Side-chain preferences of a minibinder against an AMP-dependent synthetase and ligase

A tryptophan on a loop stands out at one side of this binding site, which also takes in an exposed strand edge and a patch of aromatic residues. The target is an AMP-dependent synthetase and ligase from Alphaproteobacteria, possibly a single domain of it, and the binder has 70 residues. All structures are computed, and each change in binding is a model's assessment of the interface rather than a measurement.

Target sequence: MIQIELYTNNQDEYAELFESVFNFKPIEEKPGWRQLRHPTYFDIMLFSPPPDKSGQSEFLLPKPGEGGKGIEVVICVKELANLRDAVIDRGFECSEIRHPPWGGVEFLFKLEEGYLFRVKQPPTFAE

Starting binder sequence: MLKRILIRIELPLNPITEDEFEEVIEQDEREAKSYPDDIVSINIYIYRSRPDSGSSSGSGTIKLVPKIFN

The two are predicted to dock like this:
Amino acid sequence: MIQIELYTNNQDEYAELFESVFNFKPIEEKPGWRQLRHPTYFDIMLFSPPPDKSGQSEFLLPKPGEGGKGIEVVICVKELANLRDAVIDRGFECSEIRHPPWGGVEFLFKLEEGYLFRVKQPPTFAE
Amino acid sequence: MLKRILIRIELPLNPITEDEFEEVIEQDEREAKSYPDDIVSINIYIYRSRPDSGSSSGSGTIKLVPKIFN
């Protein structure tokens, strides 16, 4: 099982996005914690770190835009149509749909903390 | 020249055939060639394989495949 944990306080909004748009299933829910599973491939955990009162916490909530630098999560789909609108309807900003010269069609969305997601339909995945 | 690292973790939302997986890699290789020369892309592919015959397997293998593009 591959697992990615994101530090955030926006568990409800992010869980709704991944469940409703990207077919993740909820596995566990408690205050400050959500565990989501895409069937057999991938977990996303959403974790609220406690406030760092000592200055020595290993787990720091990033300020808006400061998280996730240099890393992308790429979600490959067989059909991209309507996914951008669905992400927008959940309150997330998306890039324009692009048709890169290397093929396929794609868009980006970014969570408040800066975590970057690329949704792409490779050219062999017909829409 | 100092190199910048881009890490991509790729998740197909559906089981894919090996031919489909190879095409994703080829597309990503073409994309990486469009990057500035100081970028090294490390792509980690996480997927559940499906035989090319179209058979699905309830015990399908999850594959983790790293690729490095310069």

In the starting model, the binder's first strand pairs with the target backbone from G70 to C76. Its helix runs past target W102 and P123 to F125, while its other strands cover target I2 and T40 to F42. Each variant is made from, and compared with, the best design so far, called the parent sequence.

L11R/R50K changes a first-strand leucine that packs against target F42 and a loop arginine with no steady target contact. The calculation strongly disfavors it and yields no reliable complex. A charge among nonpolar target side chains is the likely problem, although the replacements are not tested separately.

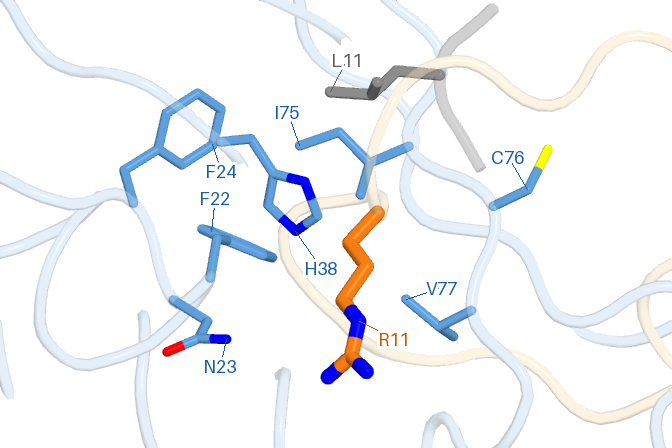
L11R laid onto the parent's pose near target F24, H38 and I75, with the old side chain gray, the new one orange and target residues blue. In every panel, a dashed line is a polar contact in that particular model; a bond that most other predictions lack is treated as absent in the text.

In I9G/N14M/E31Q, the strand isoleucine makes backbone hydrogen bonds with target E72 and V74, the loop asparagine grazes target Y41, and the helix glutamate hydrogen-bonds to target W102. This variant is predicted to bind much worse. Its placement is uncertain, but glycine's flexibility may loosen the pairing strand.

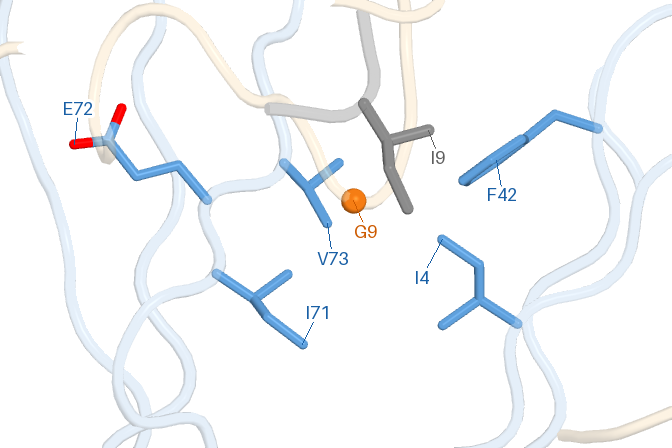
I9G laid onto the parent's pose near target F42, E72 and V73.

E10K/L11F alters adjacent strand residues: the glutamate rests on target V74 and forms a salt bridge with target K120, and the leucine meets target F42. The pair is predicted to be advantageous and becomes the parent sequence. Binder F11 now reaches target F24, H38 and I75 as well, while K10 stays on target V74. Fuller nonpolar packing may outweigh the new like-charge pairing with target K120, though neither replacement can be credited alone.

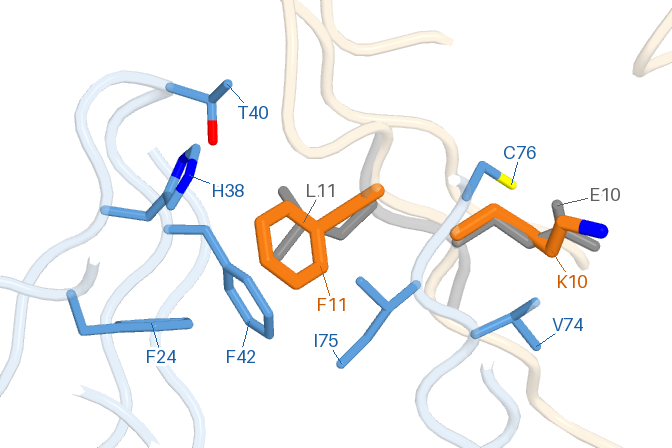
L11F and E10K with target F24, H38, F42, V74 and I75.

I9L/F11I replaces a strand isoleucine touching target I2 and F42, together with the newly placed phenylalanine. The result is a poorer predicted binder. Backbone pairing survives, but binder L9 trades its partners for target V73, and I11 packs only against target F42. Thinner packing in this setting plausibly explains the decline.

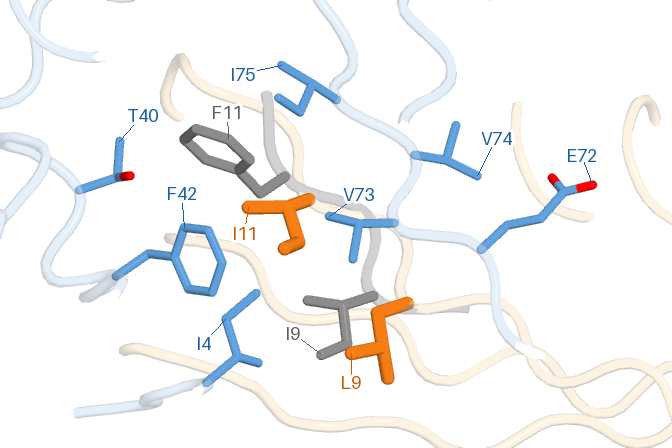
F11I and I9L with target F42, V73, V74 and I75.

L13T/E20V/E23V involves a loop leucine nestled among target F22, H38, I75 and V77, a helix glutamate paired with target K78, and another that skims target P123 and T124. It is predicted to be very damaging, and no dependable complex emerges. A smaller, polar threonine may fill the leucine's pocket poorly, and valines suit helices less well than glutamates.

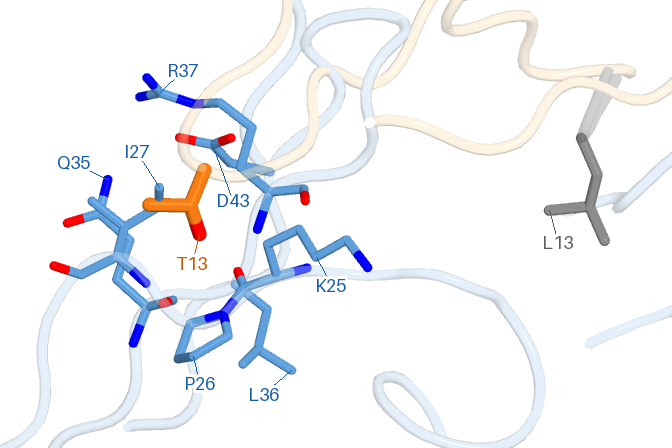
L13T laid onto the parent's pose near target I27, L36 and R37.

I5S/L6Y falls early in the binder's first strand, where the isoleucine brushes target G70 and the leucine packs against it. The variant is heavily disfavored by the calculation and cannot be placed reliably. Such modest contacts do not explain the loss, and the binder's own fold may be affected.

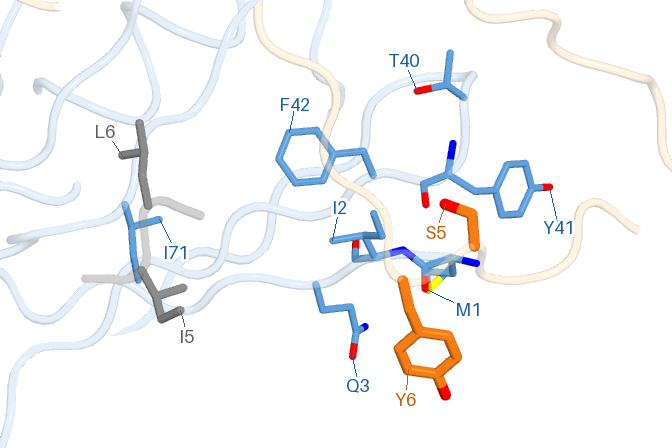
L6Y and I5S laid onto the parent's pose near target I2, Y41 and I71.

E31L replaces a helix glutamate that lies against target W102 and forms a salt bridge with target K120. Predicted binding is much worse, with no trustworthy arrangement of the chains. Leucine could still cover an indole ring but cannot pair with lysine, which suggests that the polar end of this side chain matters.

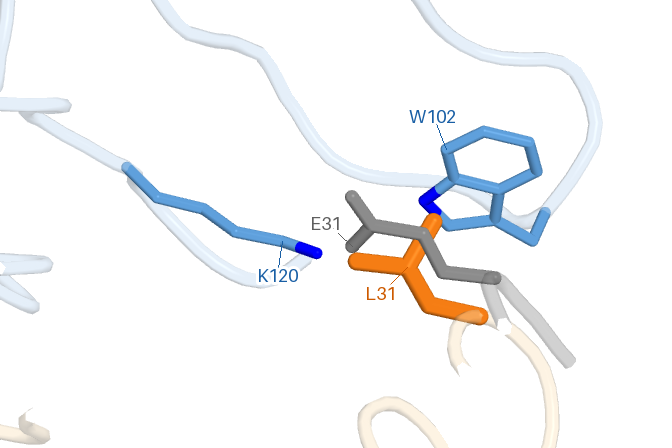
E31L laid onto the parent's pose near target W102 and K120.

In I46P/T61S/I62L, the second-strand isoleucine covers target M1, I2, T40 and F42, the loop threonine has no steady partner, and the third-strand isoleucine covers target T40 and Y41. This is a far poorer predicted binder. Binder P46 retains only target I2, and S61 and L62 make no lasting contact. Proline lacks a backbone NH and may distort the sheet that supports this flank.

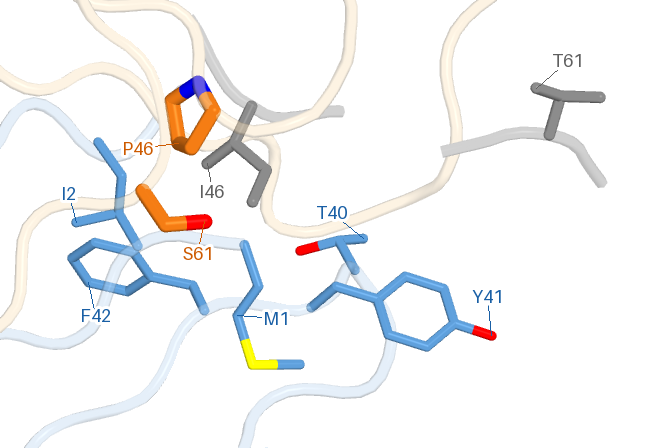
I46P and T61S with target I2, T40, Y41 and F42.

I16K/E20R replaces a loop isoleucine and a helix glutamate that both lean on target F125, the glutamate also pairing with target K78. The calculation disfavors it by a wide margin and leaves the complex uncertain. Two new positive charges probably suit the neighborhood of that lysine badly.

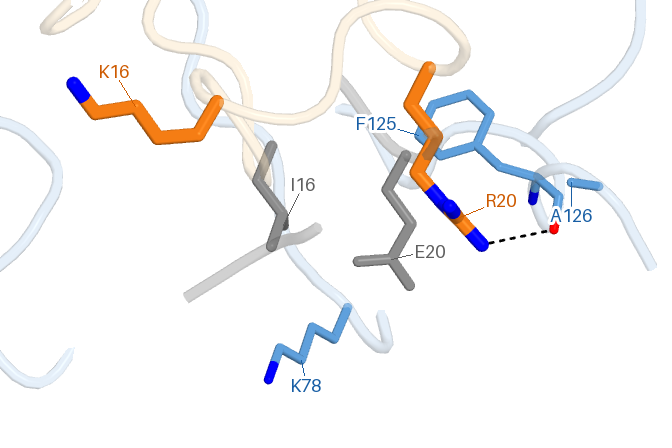
E20R and I16K with target K78 and F125.

Q27M exchanges a helix glutamine that rests on target P123. The variant is predicted to bind far worse, and the model settles on no convincing complex. The glutamine's limited contact offers no clear explanation.

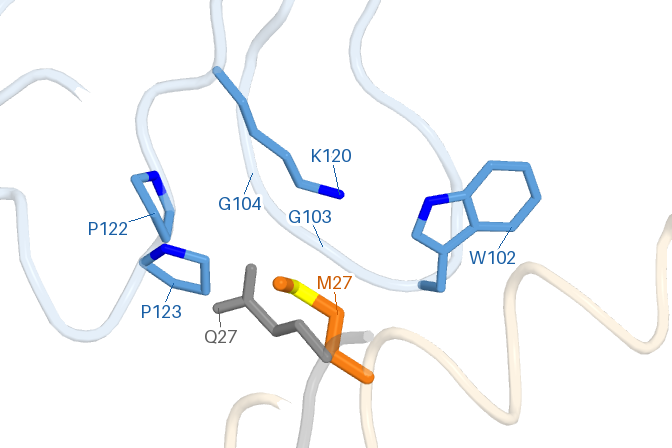
Q27M with target W102, K120 and P123.

K10H changes the strand lysine lying over target V74, close to target K120. It is predicted to be severely damaging. Histidine still touches target V74, but the binder shifts, I9 loses target I2 and F42, and F11 loses target F24. A rigid ring may fit here less easily than a flexible chain.

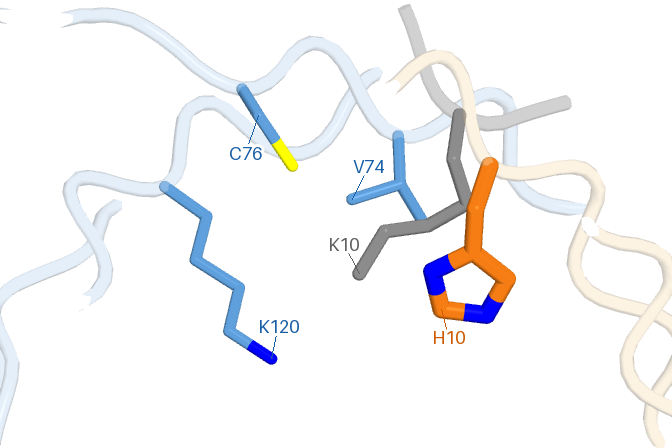
K10H with target V74, C76 and K120.

L13M/E23S/Y47D alters the loop leucine beside target F22 and V77, the helix glutamate skimming target T124, and a second-strand tyrosine that grazes target T40. A much poorer predicted binder results, without a reliable position on the target. Aspartate is a weak strand former and may unsettle the sheet, but the cause is not isolated.

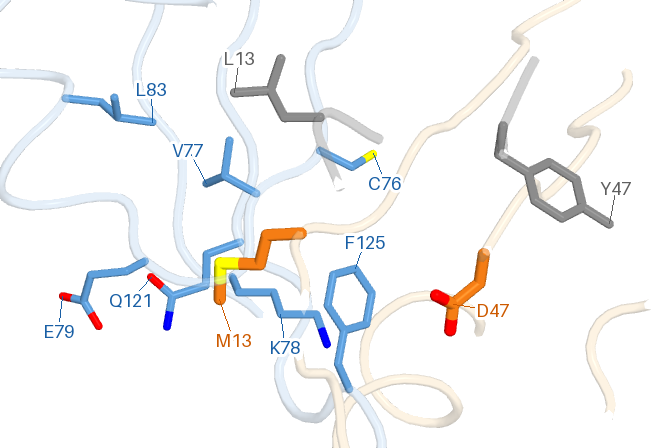
L13M and Y47D laid onto the parent's pose near target C76, V77 and K78.

F11L/P12F/D19E restores leucine in the pocket around target F24 and F42, replaces a strand proline touching target C76, and lengthens a helix aspartate with no steady partner. The calculation strongly favors this variant, and it becomes the parent sequence. Binder F12 spans target C76 and F125, L11 packs against target F24, T40 and F42, and E19 stays free. Binder N14 also gains a hydrogen bond to the backbone of target K78. Exchanging proline for an aromatic residue plausibly improves both strand geometry and packing, although the three replacements share the credit.

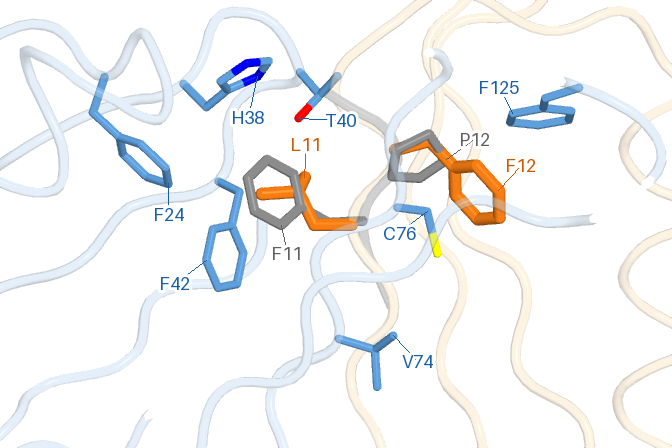
F11L and P12F with target F24, F42, C76 and F125.

I9L/N14D changes the strand isoleucine on target F42 and the loop asparagine bonded to target K78. It is predicted to be tolerated, ranking about level with the parent sequence, which is kept. Leucine preserves the packing and backbone pairing this time. Aspartate loses the hydrogen bond but stays against the lysine, where its charge may compensate.

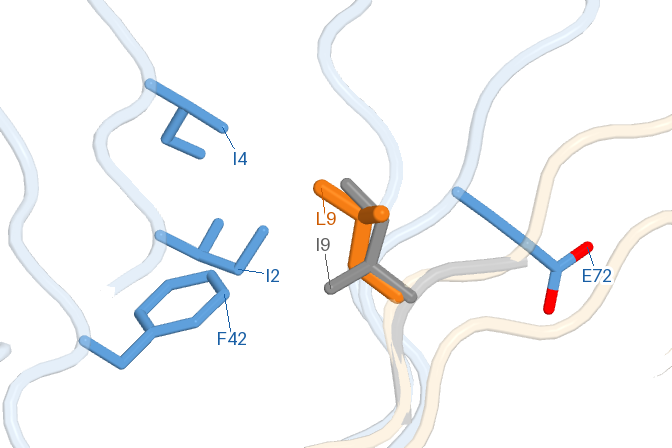
I9L with target I2, I4, F42 and E72.

N14I/E31I replaces that same asparagine and the helix glutamate, which now hydrogen-bonds to target W102. The variant is predicted to bind worse. Binder I14 packs against target K78 and F125, and I31 against target W102, but both hydrogen bonds are gone and binder S34 leaves the tryptophan. As with E31L, nonpolar contact seems an inadequate substitute.

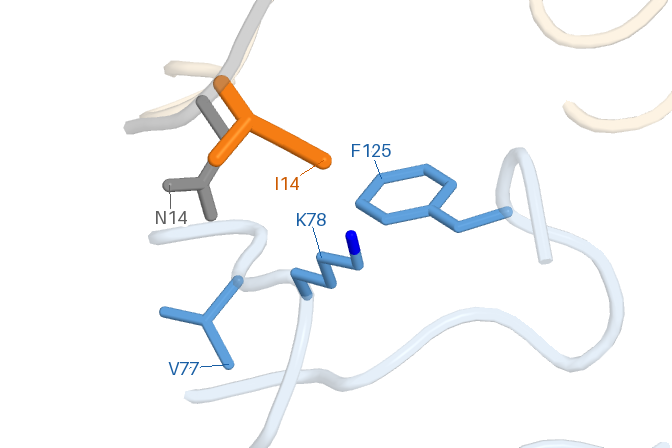
N14I with target V77, K78 and F125.

L11I/L13M/E23L changes the strand leucine on target F24, T40 and F42, the loop leucine on target F22, H38, I75 and V77, and the helix glutamate on target T124. The calculation neither favors nor disfavors it appreciably, so the parent sequence stands. Binder I11 reaches target F24, H38, F42 and I75, M13 keeps most of the leucine's partners, and L23 makes no steady contact. Both pockets appear to accept other nonpolar shapes, so the earlier declines involving I11 and M13 probably depended on their setting.

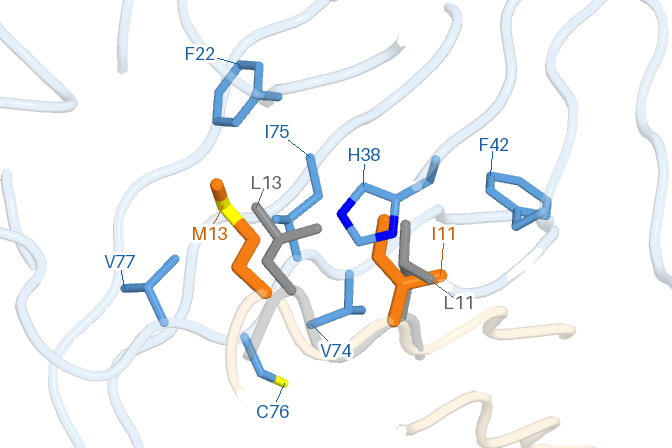
L11I and L13M with target F22, H38, F42, I75 and V77.

K10Y replaces the strand lysine, which now lies across target V74 and C76. It is predicted to be highly damaging, and no credible complex is obtained. Together with K10H, this suggests that the position accommodates rings poorly.

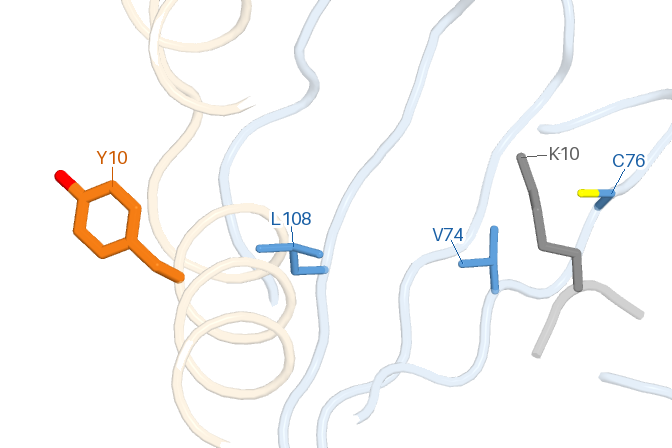
K10Y laid onto the parent's pose near target V74, C76 and L108.

Q27M returns in the present parent sequence, where the helix glutamine again rests on target P123. This time the variant is a better predicted binder and is carried forward. Methionine packs against target W102, G103, K120 and P123, and binder R30 gains contact with the tryptophan. The two backgrounds differ only by F11L/P12F/D19E, so those replacements may steady the binder enough for a flexible nonpolar chain to use this recess.

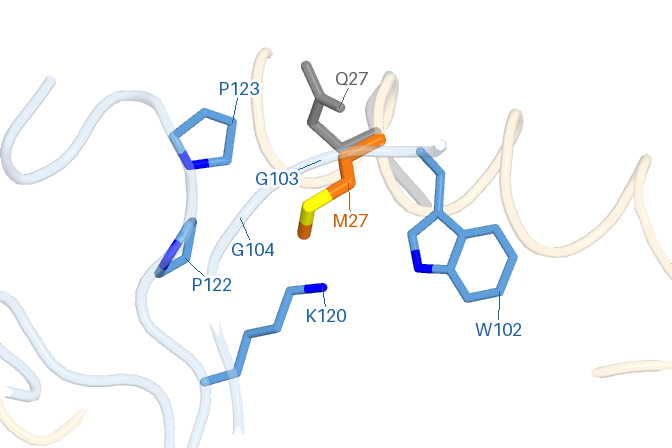
Q27M with target W102, G103, K120 and P123.

This variant is the best overall, with a confidently modelled interface and far better predicted binding than the start. Its net replacements are E10K/P12F/D19E/Q27M.

Final binder sequence: MLKRILIRIKLFLNPITEEEFEEVIEMDEREAKSYPDDIVSINIYIYRSRPDSGSSSGSGTIKLVPKIFN

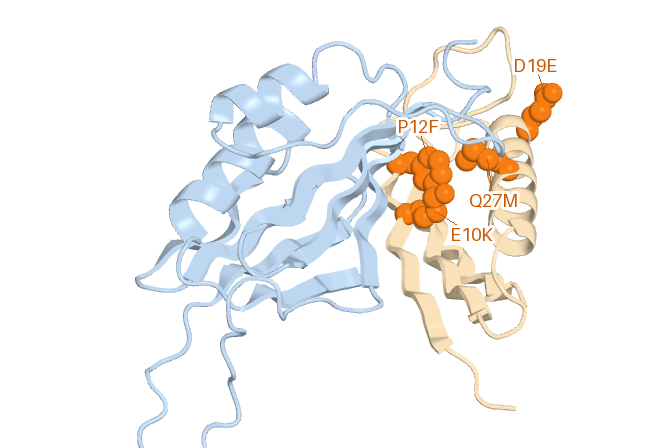
The whole final complex, with the target pale blue, the binder pale orange and side chains that differ from the start as orange spheres.

The predictions favor a binder whose residues 7 to 13 pair with the target backbone from G70 to C76. Nonpolar side chains at binder positions 9, 11 and 13 cover the patch formed by target F22, F24, H38, F42, I75 and V77, with some freedom of shape. Position 10 does best with a flexible chain such as lysine over target V74, and the favored designs place phenylalanine at 12, between target C76 and F125. In that setting, the helix is best served by methionine at 27 and glutamate at 31, both against target W102. The best design also keeps binder I16 and E20 on target F125, and I46 and I62 on the flank around target I2 and Y41.

The clearest features to avoid are rings at binder position 10 and leucine in place of E31. On the weaker evidence of combined replacements, the predictions also disfavor charged or small polar residues in the nonpolar pockets, glycine or proline within the strands, and added positive charge near target K78.